Side chain swaps in a nanobody against enterobactin synthase component D

The target is enterobactin synthase component D from Pseudoduganella namucuonensis.

Target sequence: MDDSLASNIADTIIDQHERQLLAGPWRFSQGLSLVFSAKESFFKAAFPLVKRYFDFDGVRMVDIDYAAKRFSLRVAEPLAPELPRGRILTGSFQYDEKSVFTVLAQRPSLS

Starting nanobody, numbered sequentially along the chain: EVQLVESGGGVVQPGGSLRLSCVASRIIVSLHAWAWYRQTPGNQRDWLATILGSGDKFYADSVKGRFTVSRDNAKNTVYLQMNSLRPEDTALYYCRDWPLKYWGQGTLVTVSS

A model of the two together, with the target as the first chain:
Amino acid sequence: MDDSLASNIADTIIDQHERQLLAGPWRFSQGLSLVFSAKESFFKAAFPLVKRYFDFDGVRMVDIDYAAKRFSLRVAEPLAPELPRGRILTGSFQYDEKSVFTVLAQRPSLS
Amino acid sequence: EVQLVESGGGVVQPGGSLRLSCVASRIIVSLHAWAWYRQTPGNQRDWLATILGSGDKFYADSVKGRFTVSRDNAKNTVYLQMNSLRPEDTALYYCRDWPLKYWGQGTLVTVSS
Repeated sequence: MDDSLASNIADTIIDQHERQLLAGPWRFSQGLSLVFSAKESFFKAAFPLVKRYFDFDGVRMVDIDYAAKRFSLRVAEPLAPELPRGRILTGSFQYDEKSVFTVLAQRPSLS
Repeated sequence: EVQLVESGGGVVQPGGSLRLSCVASRIIVSLHAWAWYRQTPGNQRDWLATILGSGDKFYADSVKGRFTVSRDNAKNTVYLQMNSLRPEDTALYYCRDWPLKYWGQGTLVTVSS
């Protein structure tokens, strides 16, 4: 994600708390790519349970461990019986200079 | 200003096929999520299909097996291939990108004998 695009869409991807998480060692555009990719990974994993479209603001990133390459998401609204507001899901990420890749560490169906 | 322009709608007989296109202006989006919706008068827009930045695709049960979403990143275009069309598919069809969440004007599909 280039810096111009990142500036234009940041408020639609992240809230203020998530923006503070991105104040770490990465460029803002890399951090935003991490959040976007993580929310896509959540959508992919959650869709079999939710079975409808939901906006990516239905989940929030609440922690990033840059050294361990892990992140945590919190469910922001009730999406399914298995995905109540407040549930935490964790994942890992990999990256290179151009891309960030994410995977959830656990399936949403395992409460 | 950002615009999403849907095209490819028209009149088709039951059992027919159409391919809708969605072209985005001022967005160079190869990793964004894209979705198709449809709307009949007096109703909310119904979600039909999504393609993620990863390329993974998801469908509403009502269209699974008949509709296919795809994307050509070089043309900055998203497609909806609609096969085995039914009169119930008659609607105004919209594309939408995430995260910007703009709506276009839509393209009308009419399925009738």

Every structure and every change in binding here is a computed prediction, not a measurement.

Leu52Phe with Arg96Thr is expected to weaken binding. In the starting binder, Leu52 in CDR2 rests against the target's Glu40, Phe43 and Phe56, while Arg96 in CDR3 forms a salt bridge with its Asp55. The variant cannot be placed reliably on the target. Threonine cannot supply that charge pair, but either swap could be responsible. The starting design stays as the parent sequence.

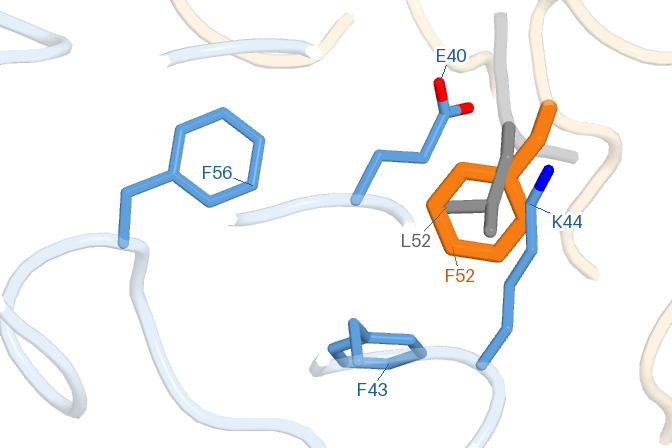
Leu52Phe beside target Glu40, Phe43, Lys44 and Phe56, with the old side chain in gray, the new one in orange and target residues in blue. Each close-up shows one of several predicted models, with close polar atoms joined by dashes; the description keeps to bonds found in a majority of the models.

Predicted binding after Lys57Ile and Pro99Trp is stronger. Binder position 57 has no lasting contact before or after. In CDR3, Pro99 lay against the target's Thr12 and Ile13, with a backbone hydrogen bond to Thr12, whereas tryptophan meets the aromatic rings of Phe36 and Phe56. The binder shifts, and its Tyr37 and Arg96 gain hydrogen bonds to target Tyr53. The new seating may matter as much as the larger ring. Both swaps enter the parent sequence.

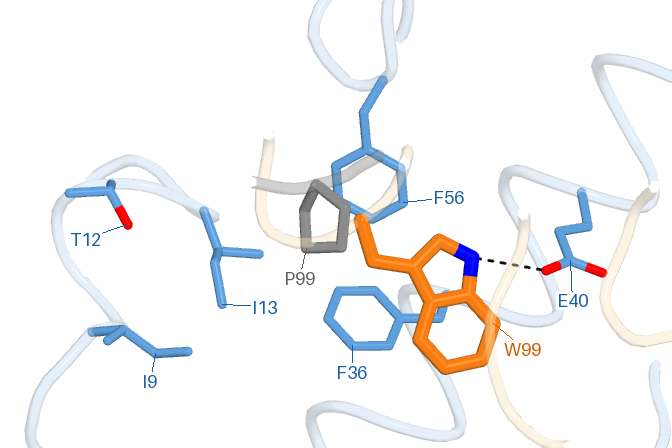
Pro99Trp with target Ile9, Thr12, Ile13, Phe36, Glu40 and Phe56.

For the Gly53Asp and Trp99Tyr variant, the modelled interface binds worse. Tyrosine keeps the contacts with target Phe36 and Phe56 and adds Ile13. Gly53 in CDR2, however, made a backbone hydrogen bond to target Glu40, and aspartate loses it while bringing a negative charge close to that acid. Repulsion is a plausible cause, though the swaps are not separated.

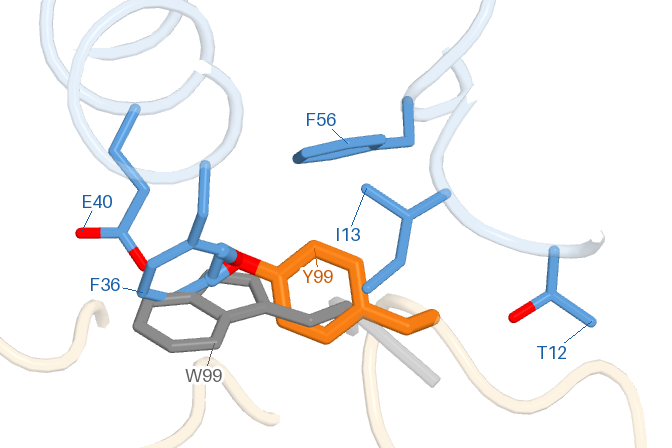
Trp99Tyr with target Thr12, Ile13, Phe36, Glu40 and Phe56.

With Arg26Tyr, Phe58Leu and Arg96Lys, association is predicted to be less favorable than for the parent sequence. Arg26 in CDR1 only grazed the target. Phe58 in CDR2 covered the target's Phe43, Lys44 and Phe47, of which leucine reaches just Phe47. Lys96 touches target Tyr53 but lacks arginine's hydrogen bond to it and the salt bridge to Asp55, so preserving the charge does not preserve the interactions.

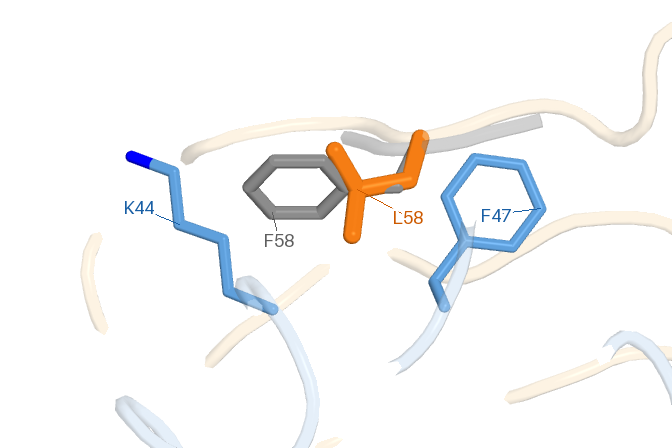
Phe58Leu near target Lys44 and Phe47, with the old binder laid onto the new pose.

With His32Phe, Gly53Thr and Trp99Gln, predicted binding goes up. His32 in CDR1 merely brushed target Met1, while phenylalanine settles against the hydrophobic Ile9 and Phe36. Thr53 keeps the backbone hydrogen bond to target Glu40 and adds side chain bonding and packing there. Gln99 still meets Phe36 and Phe56. Together these additions seem to outweigh the loss of binder Arg96's bonds to Tyr53 and Asp55. All three swaps are carried forward.

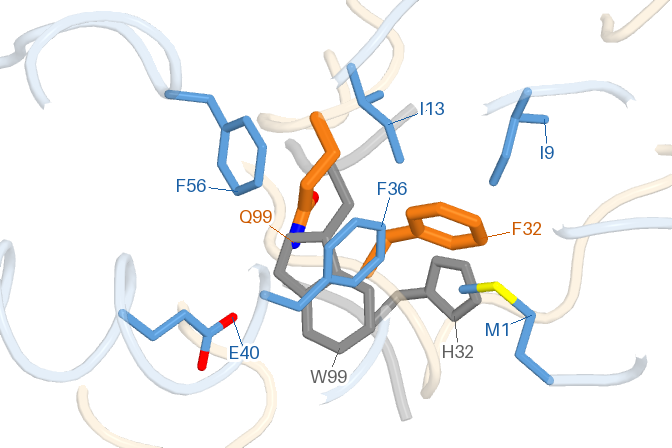
Trp99Gln and His32Phe with target Met1, Ile9, Ile13, Phe36, Glu40 and Phe56.

Thr50Ile with Phe58Tyr is expected to improve binding. Thr50 in CDR2 hardly reached the target's Phe43 and Tyr53, and the larger, nonpolar isoleucine nestles against both rings. Tyr58 retains phenylalanine's coverage of Phe43, Lys44 and Phe47. The binder's Leu52 now also touches target Lys44, its Ser54 hydrogen bonds to that lysine, and its Arg96 bonds to Tyr53 again. The fit appears snugger, and both swaps join the parent sequence.

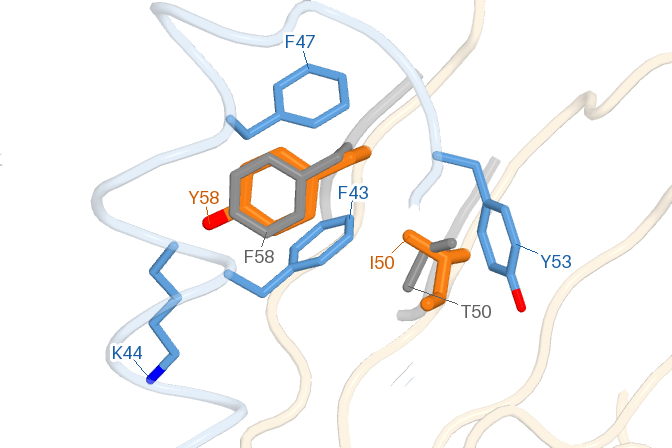
Phe58Tyr and Thr50Ile with target Phe43, Lys44, Phe47 and Tyr53.

Computed binding after Leu31Val, Phe32Leu and Asp56Gly is weaker. Binder position 31 is peripheral with either side chain. Leu32 only skims target Phe36, where phenylalanine sat firmly against it and Ile9. Glycine removes the CDR2 salt bridge from Asp56 to target Lys44. New hydrogen bonds from binder Ser54 to Glu40 apparently do not make up for these losses.

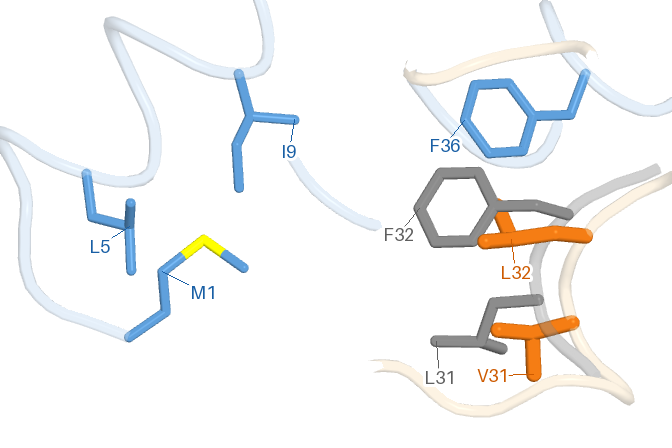
Phe32Leu and Leu31Val with target Met1, Leu5, Ile9 and Phe36.

For the Leu52Asp and Leu100Phe variant, the interface is predicted to bind far worse. Leu52 lay against the target's Glu40, Phe43 and Lys44, and Leu100 in CDR3 against its helical Ile9, Thr12 and Ile13. No dependable arrangement emerges for the variant. Aspartate could be poorly suited to a spot between an acid and an aromatic ring, and phenylalanine could crowd the helix, but both are inferences.

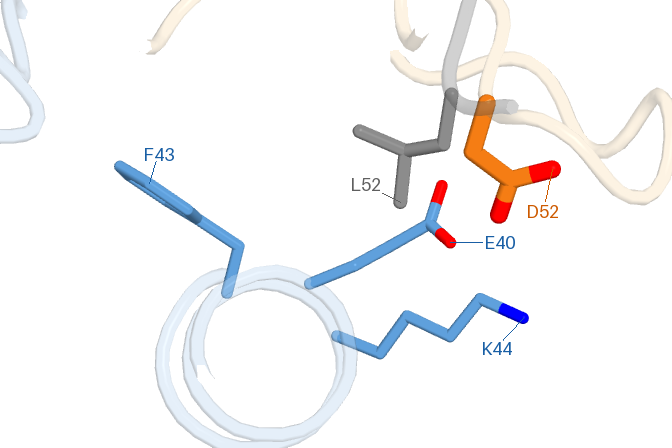
Leu52Asp with target Glu40, Phe43 and Lys44.

For the binder carrying Leu52Asn and Trp98Phe, modelled association is strongly disfavored relative to the parent sequence. Trp98 in CDR3 was central, touching the target's Lys39, Glu40, Phe43, Tyr53, Asp55 and Phe56 and hydrogen bonding to the backbone of Phe54. Phenylalanine is smaller and has no ring NH to donate, while asparagine makes position 52 polar. The variant's placement is too uncertain to show which matters more.

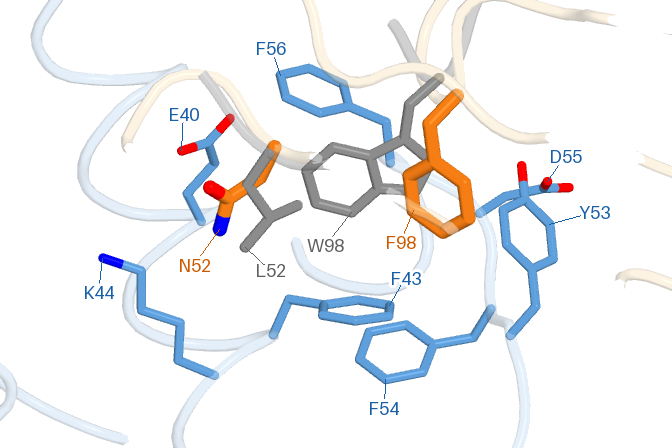
Trp98Phe and Leu52Asn, laid onto the earlier design's pose, with target Glu40, Phe43, Lys44, Tyr53, Phe54, Asp55 and Phe56.

With Arg96Tyr, Trp98Met and Leu100His, predicted binding goes down sharply. Tyr96 leans on target Tyr53 without arginine's hydrogen bond or its salt bridge to Asp55. Met98 keeps Phe43, Tyr53 and Phe56 but loses tryptophan's other contacts, including the bond to the Phe54 backbone. His100 holds Ile9 and Ile13 but not Thr12. The grip of CDR3 seems to loosen at several points together.

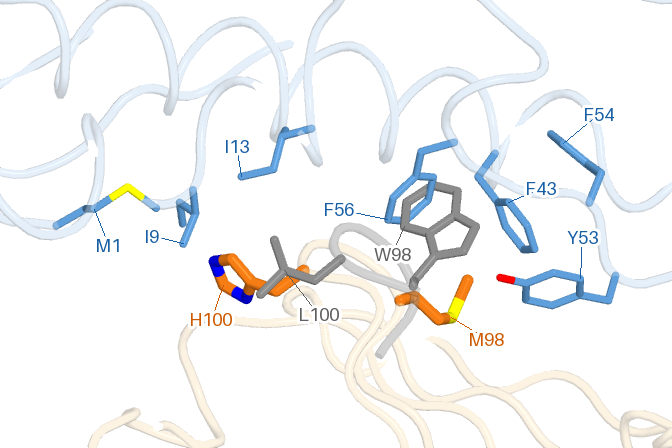
Trp98Met and Leu100His with target Met1, Ile9, Ile13, Phe43, Tyr53, Phe54 and Phe56.

Ile50Pro, Asp56Glu and Gln99Arg together are expected to weaken binding greatly. The original residues met, respectively, the target's Phe43 and Tyr53, its Lys44, and its Phe36 and Phe56. The variant has no trustworthy placement, so explanations are tentative. Proline may distort the binder's strand, glutamate lengthens one half of a salt bridge, and arginine brings a bulky charge to an aromatic patch.

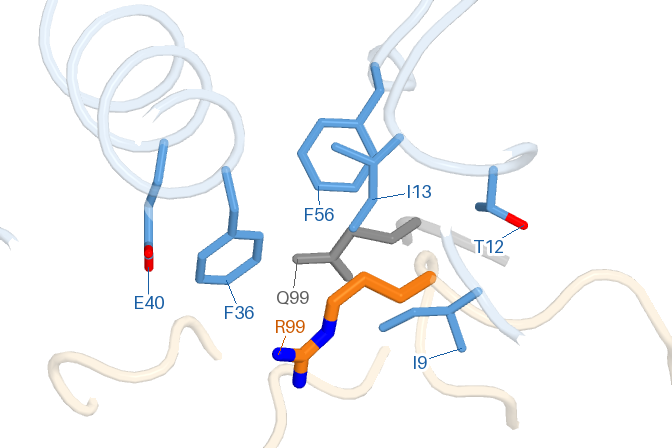
Gln99Arg with target Ile9, Thr12, Ile13, Phe36, Glu40 and Phe56.

Predicted binding after Tyr58Asn and Tyr59Leu is weaker. Binder position 59 only grazes target Phe47 in either form. Asn58 still touches Phe43 and Phe47 but loses Lys44, and the hydrogen bond from binder Ser54 to that lysine also disappears. A broad ring may be better at covering this stretch of helix than a short amide.

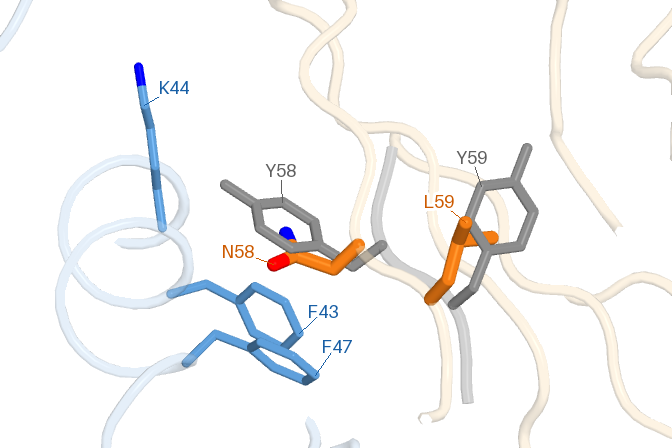
Tyr58Asn and Tyr59Leu with target Phe43, Lys44 and Phe47.

For the Leu31Gly, Thr53Ile and Lys101Gly variant, the computed interface binds about as well as before. Leu31 had little contact to lose. Ile53 gives up threonine's side chain hydrogen bond to target Glu40 but keeps the backbone bond and packing. Gly101 in CDR3 loses lysine's contact with target Asp55 and salt bridge to Asp57. Those interactions may be dispensable, or offset by a new backbone bond from binder Ser54 to Glu40. The parent sequence is unchanged.

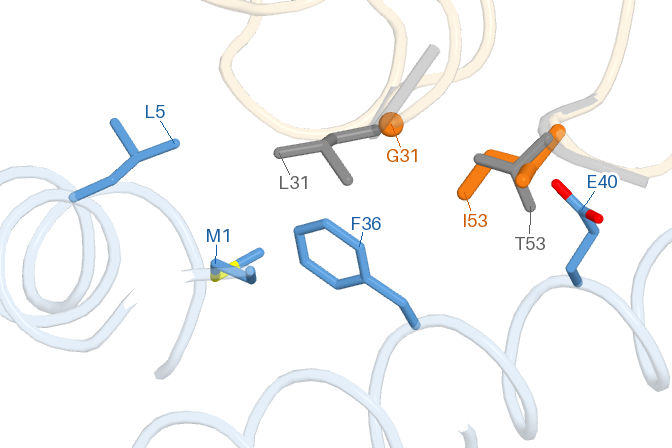
Thr53Ile and Leu31Gly with target Met1, Leu5, Phe36 and Glu40.

With Leu52Phe and Gln99Glu, association is predicted to be disfavored relative to the parent sequence. Phe52 touches the same target residues as leucine did: Glu40, Phe43 and Lys44. Glu99 likewise keeps Phe36 and Phe56, but places a negative charge near Glu40. This echoes Gly53Asp and suggests repulsion, although a cost from the bulkier Phe52 cannot be excluded.

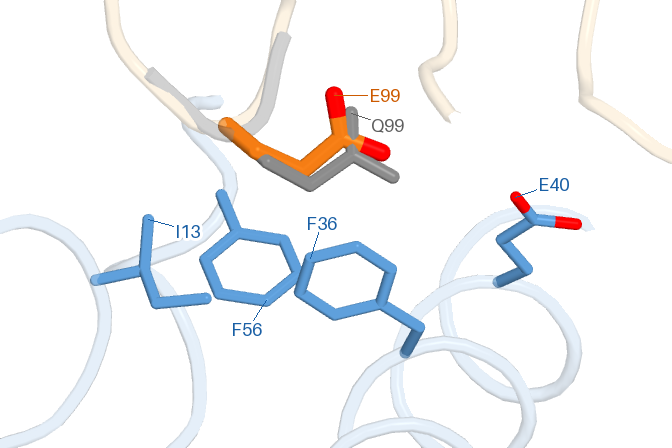
Gln99Glu with target Ile13, Phe36, Glu40 and Phe56.

With Phe32Leu, Tyr58Thr and Arg96Tyr, modelled binding drops steeply. These swaps replace the ring against target Ile9 and Phe36, the ring across Phe43, Lys44 and Phe47, and the arginine bonded to Tyr53 and Asp55. The variant finds no convincing position on the target, perhaps because separate parts of the interface are disturbed at once.

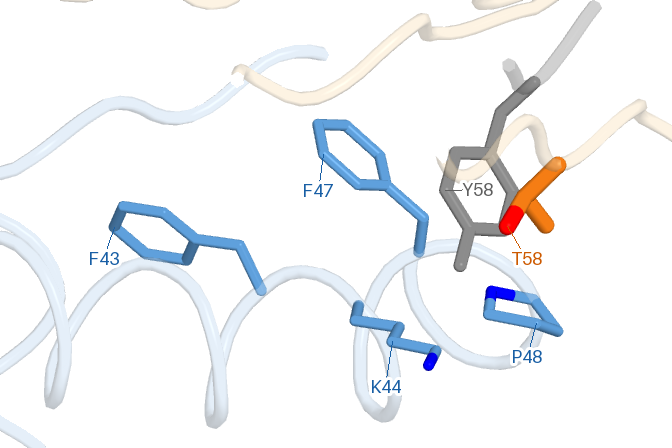
Tyr58Thr with target Phe43, Lys44, Phe47 and Pro48.

Ala33Ser, Thr53Pro and Gln99Phe are expected to weaken binding substantially. Ser33 in CDR1 turns a glancing contact with target Glu40 into a hydrogen bond, and Phe99 adds Ile13 to its neighbors Phe36 and Phe56. Pro53 still touches Glu40 but, having neither a backbone NH nor a hydroxyl, loses threonine's hydrogen bonds to it. Since Ile53 was tolerated without a hydroxyl, the backbone bond is the likelier loss to matter.

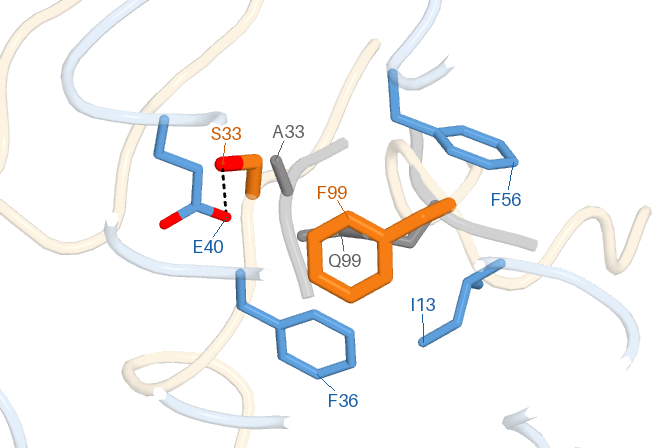
Gln99Phe and Ala33Ser with target Ile13, Phe36, Glu40 and Phe56.

Predicted binding after Tyr58Leu and Leu100Glu is much weaker. Leu58 keeps target Phe43 and Phe47 but loses Lys44, while binder Ser54 loses its bond to Lys44 and binder Leu52 slips off Phe43. Glu100 loses Thr12 and sets a charge against the target's Ile9 and Ile13, which is probably a costly place to shed water.

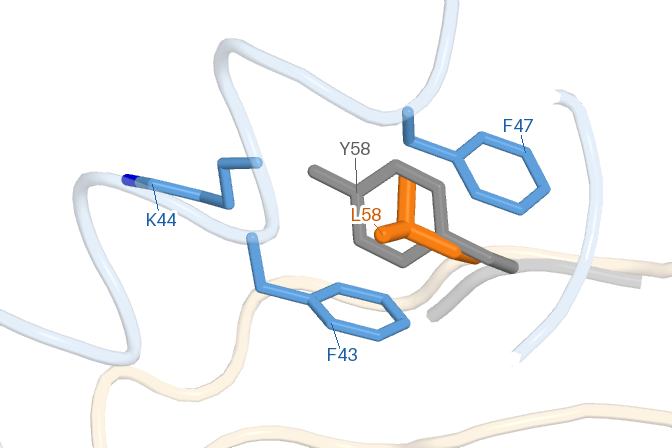
Tyr58Leu with target Phe43, Lys44 and Phe47.

For the Leu52Phe, Tyr58Phe and Gln99Pro variant, the modelled interface binds far worse. Phe52 keeps leucine's neighbors, Phe58 loses target Phe43, and Pro99 adds Thr12 and Ile13 to Phe36 and Phe56. The binder's Ile50 also leaves Phe43, and its framework Tyr37 leaves Tyr53. Because Phe58 and Pro99 were both in the starting design, the combination may simply seat poorly, but the contacts do not fully explain so large a drop.

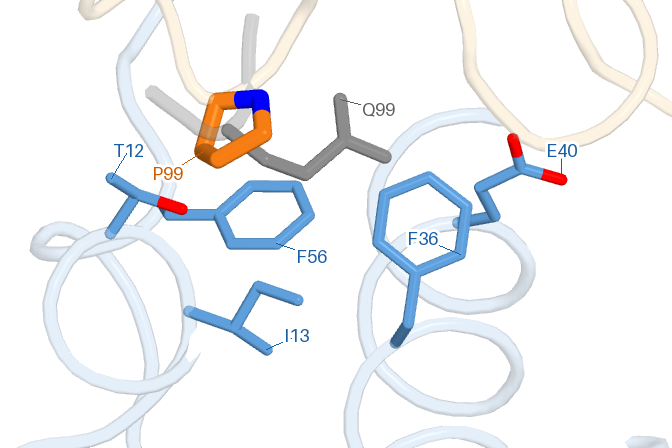
Gln99Pro with target Thr12, Ile13, Phe36, Glu40 and Phe56.

The best design overall is the parent sequence formed by adding Thr50Ile and Phe58Tyr. Relative to the start, it carries His32Phe, Thr50Ile, Gly53Thr, Lys57Ile, Phe58Tyr and Pro99Gln. It is predicted to bind far better, and its interface is modelled with confidence.

Final sequence: EVQLVESGGGVVQPGGSLRLSCVASRIIVSLFAWAWYRQTPGNQRDWLAIILTSGDIYYADSVKGRFTVSRDNAKNTVYLQMNSLRPEDTALYYCRDWQLKYWGQGTLVTVSS

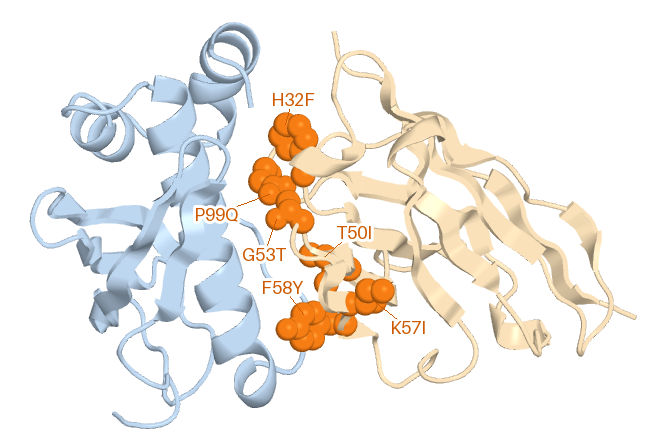
The whole final complex, with the target in pale blue, the binder in pale orange and side chains that differ from the start as orange spheres.

The predictions favor a binder that covers this target's hydrophobic side chains and pairs with the charges among them, though every swap came with others and individual credit is uncertain. Trp98 sits at the center, offering a broad ring and a hydrogen bond to the target's Phe54 backbone. Around it, the favored residues are Phe32 against Ile9 and Phe36, Leu100 against Ile9, Thr12 and Ile13, the nonpolar Ile50 and Leu52 against Phe43, and the aromatic Tyr58 across Phe43, Lys44 and Phe47. Framework Tyr37 meets target Tyr53, and framework Trp47 meets Phe47, Arg52 and Tyr53.

Among polar contacts, the models favor a backbone NH at binder position 53 for target Glu40, Ser54 and Asp56 for Lys44, and Arg96 for Tyr53 and Asp55. Neutral glutamine suits position 99 beside Phe36 and Phe56, while Leu31 and Lys101 look more negotiable. The predictions argue against acids at 53 or 99 near Glu40, proline at 50 or 53, polar or bulkier replacements for Leu52 and Leu100, and giving up the rings at 32, 58 and 98.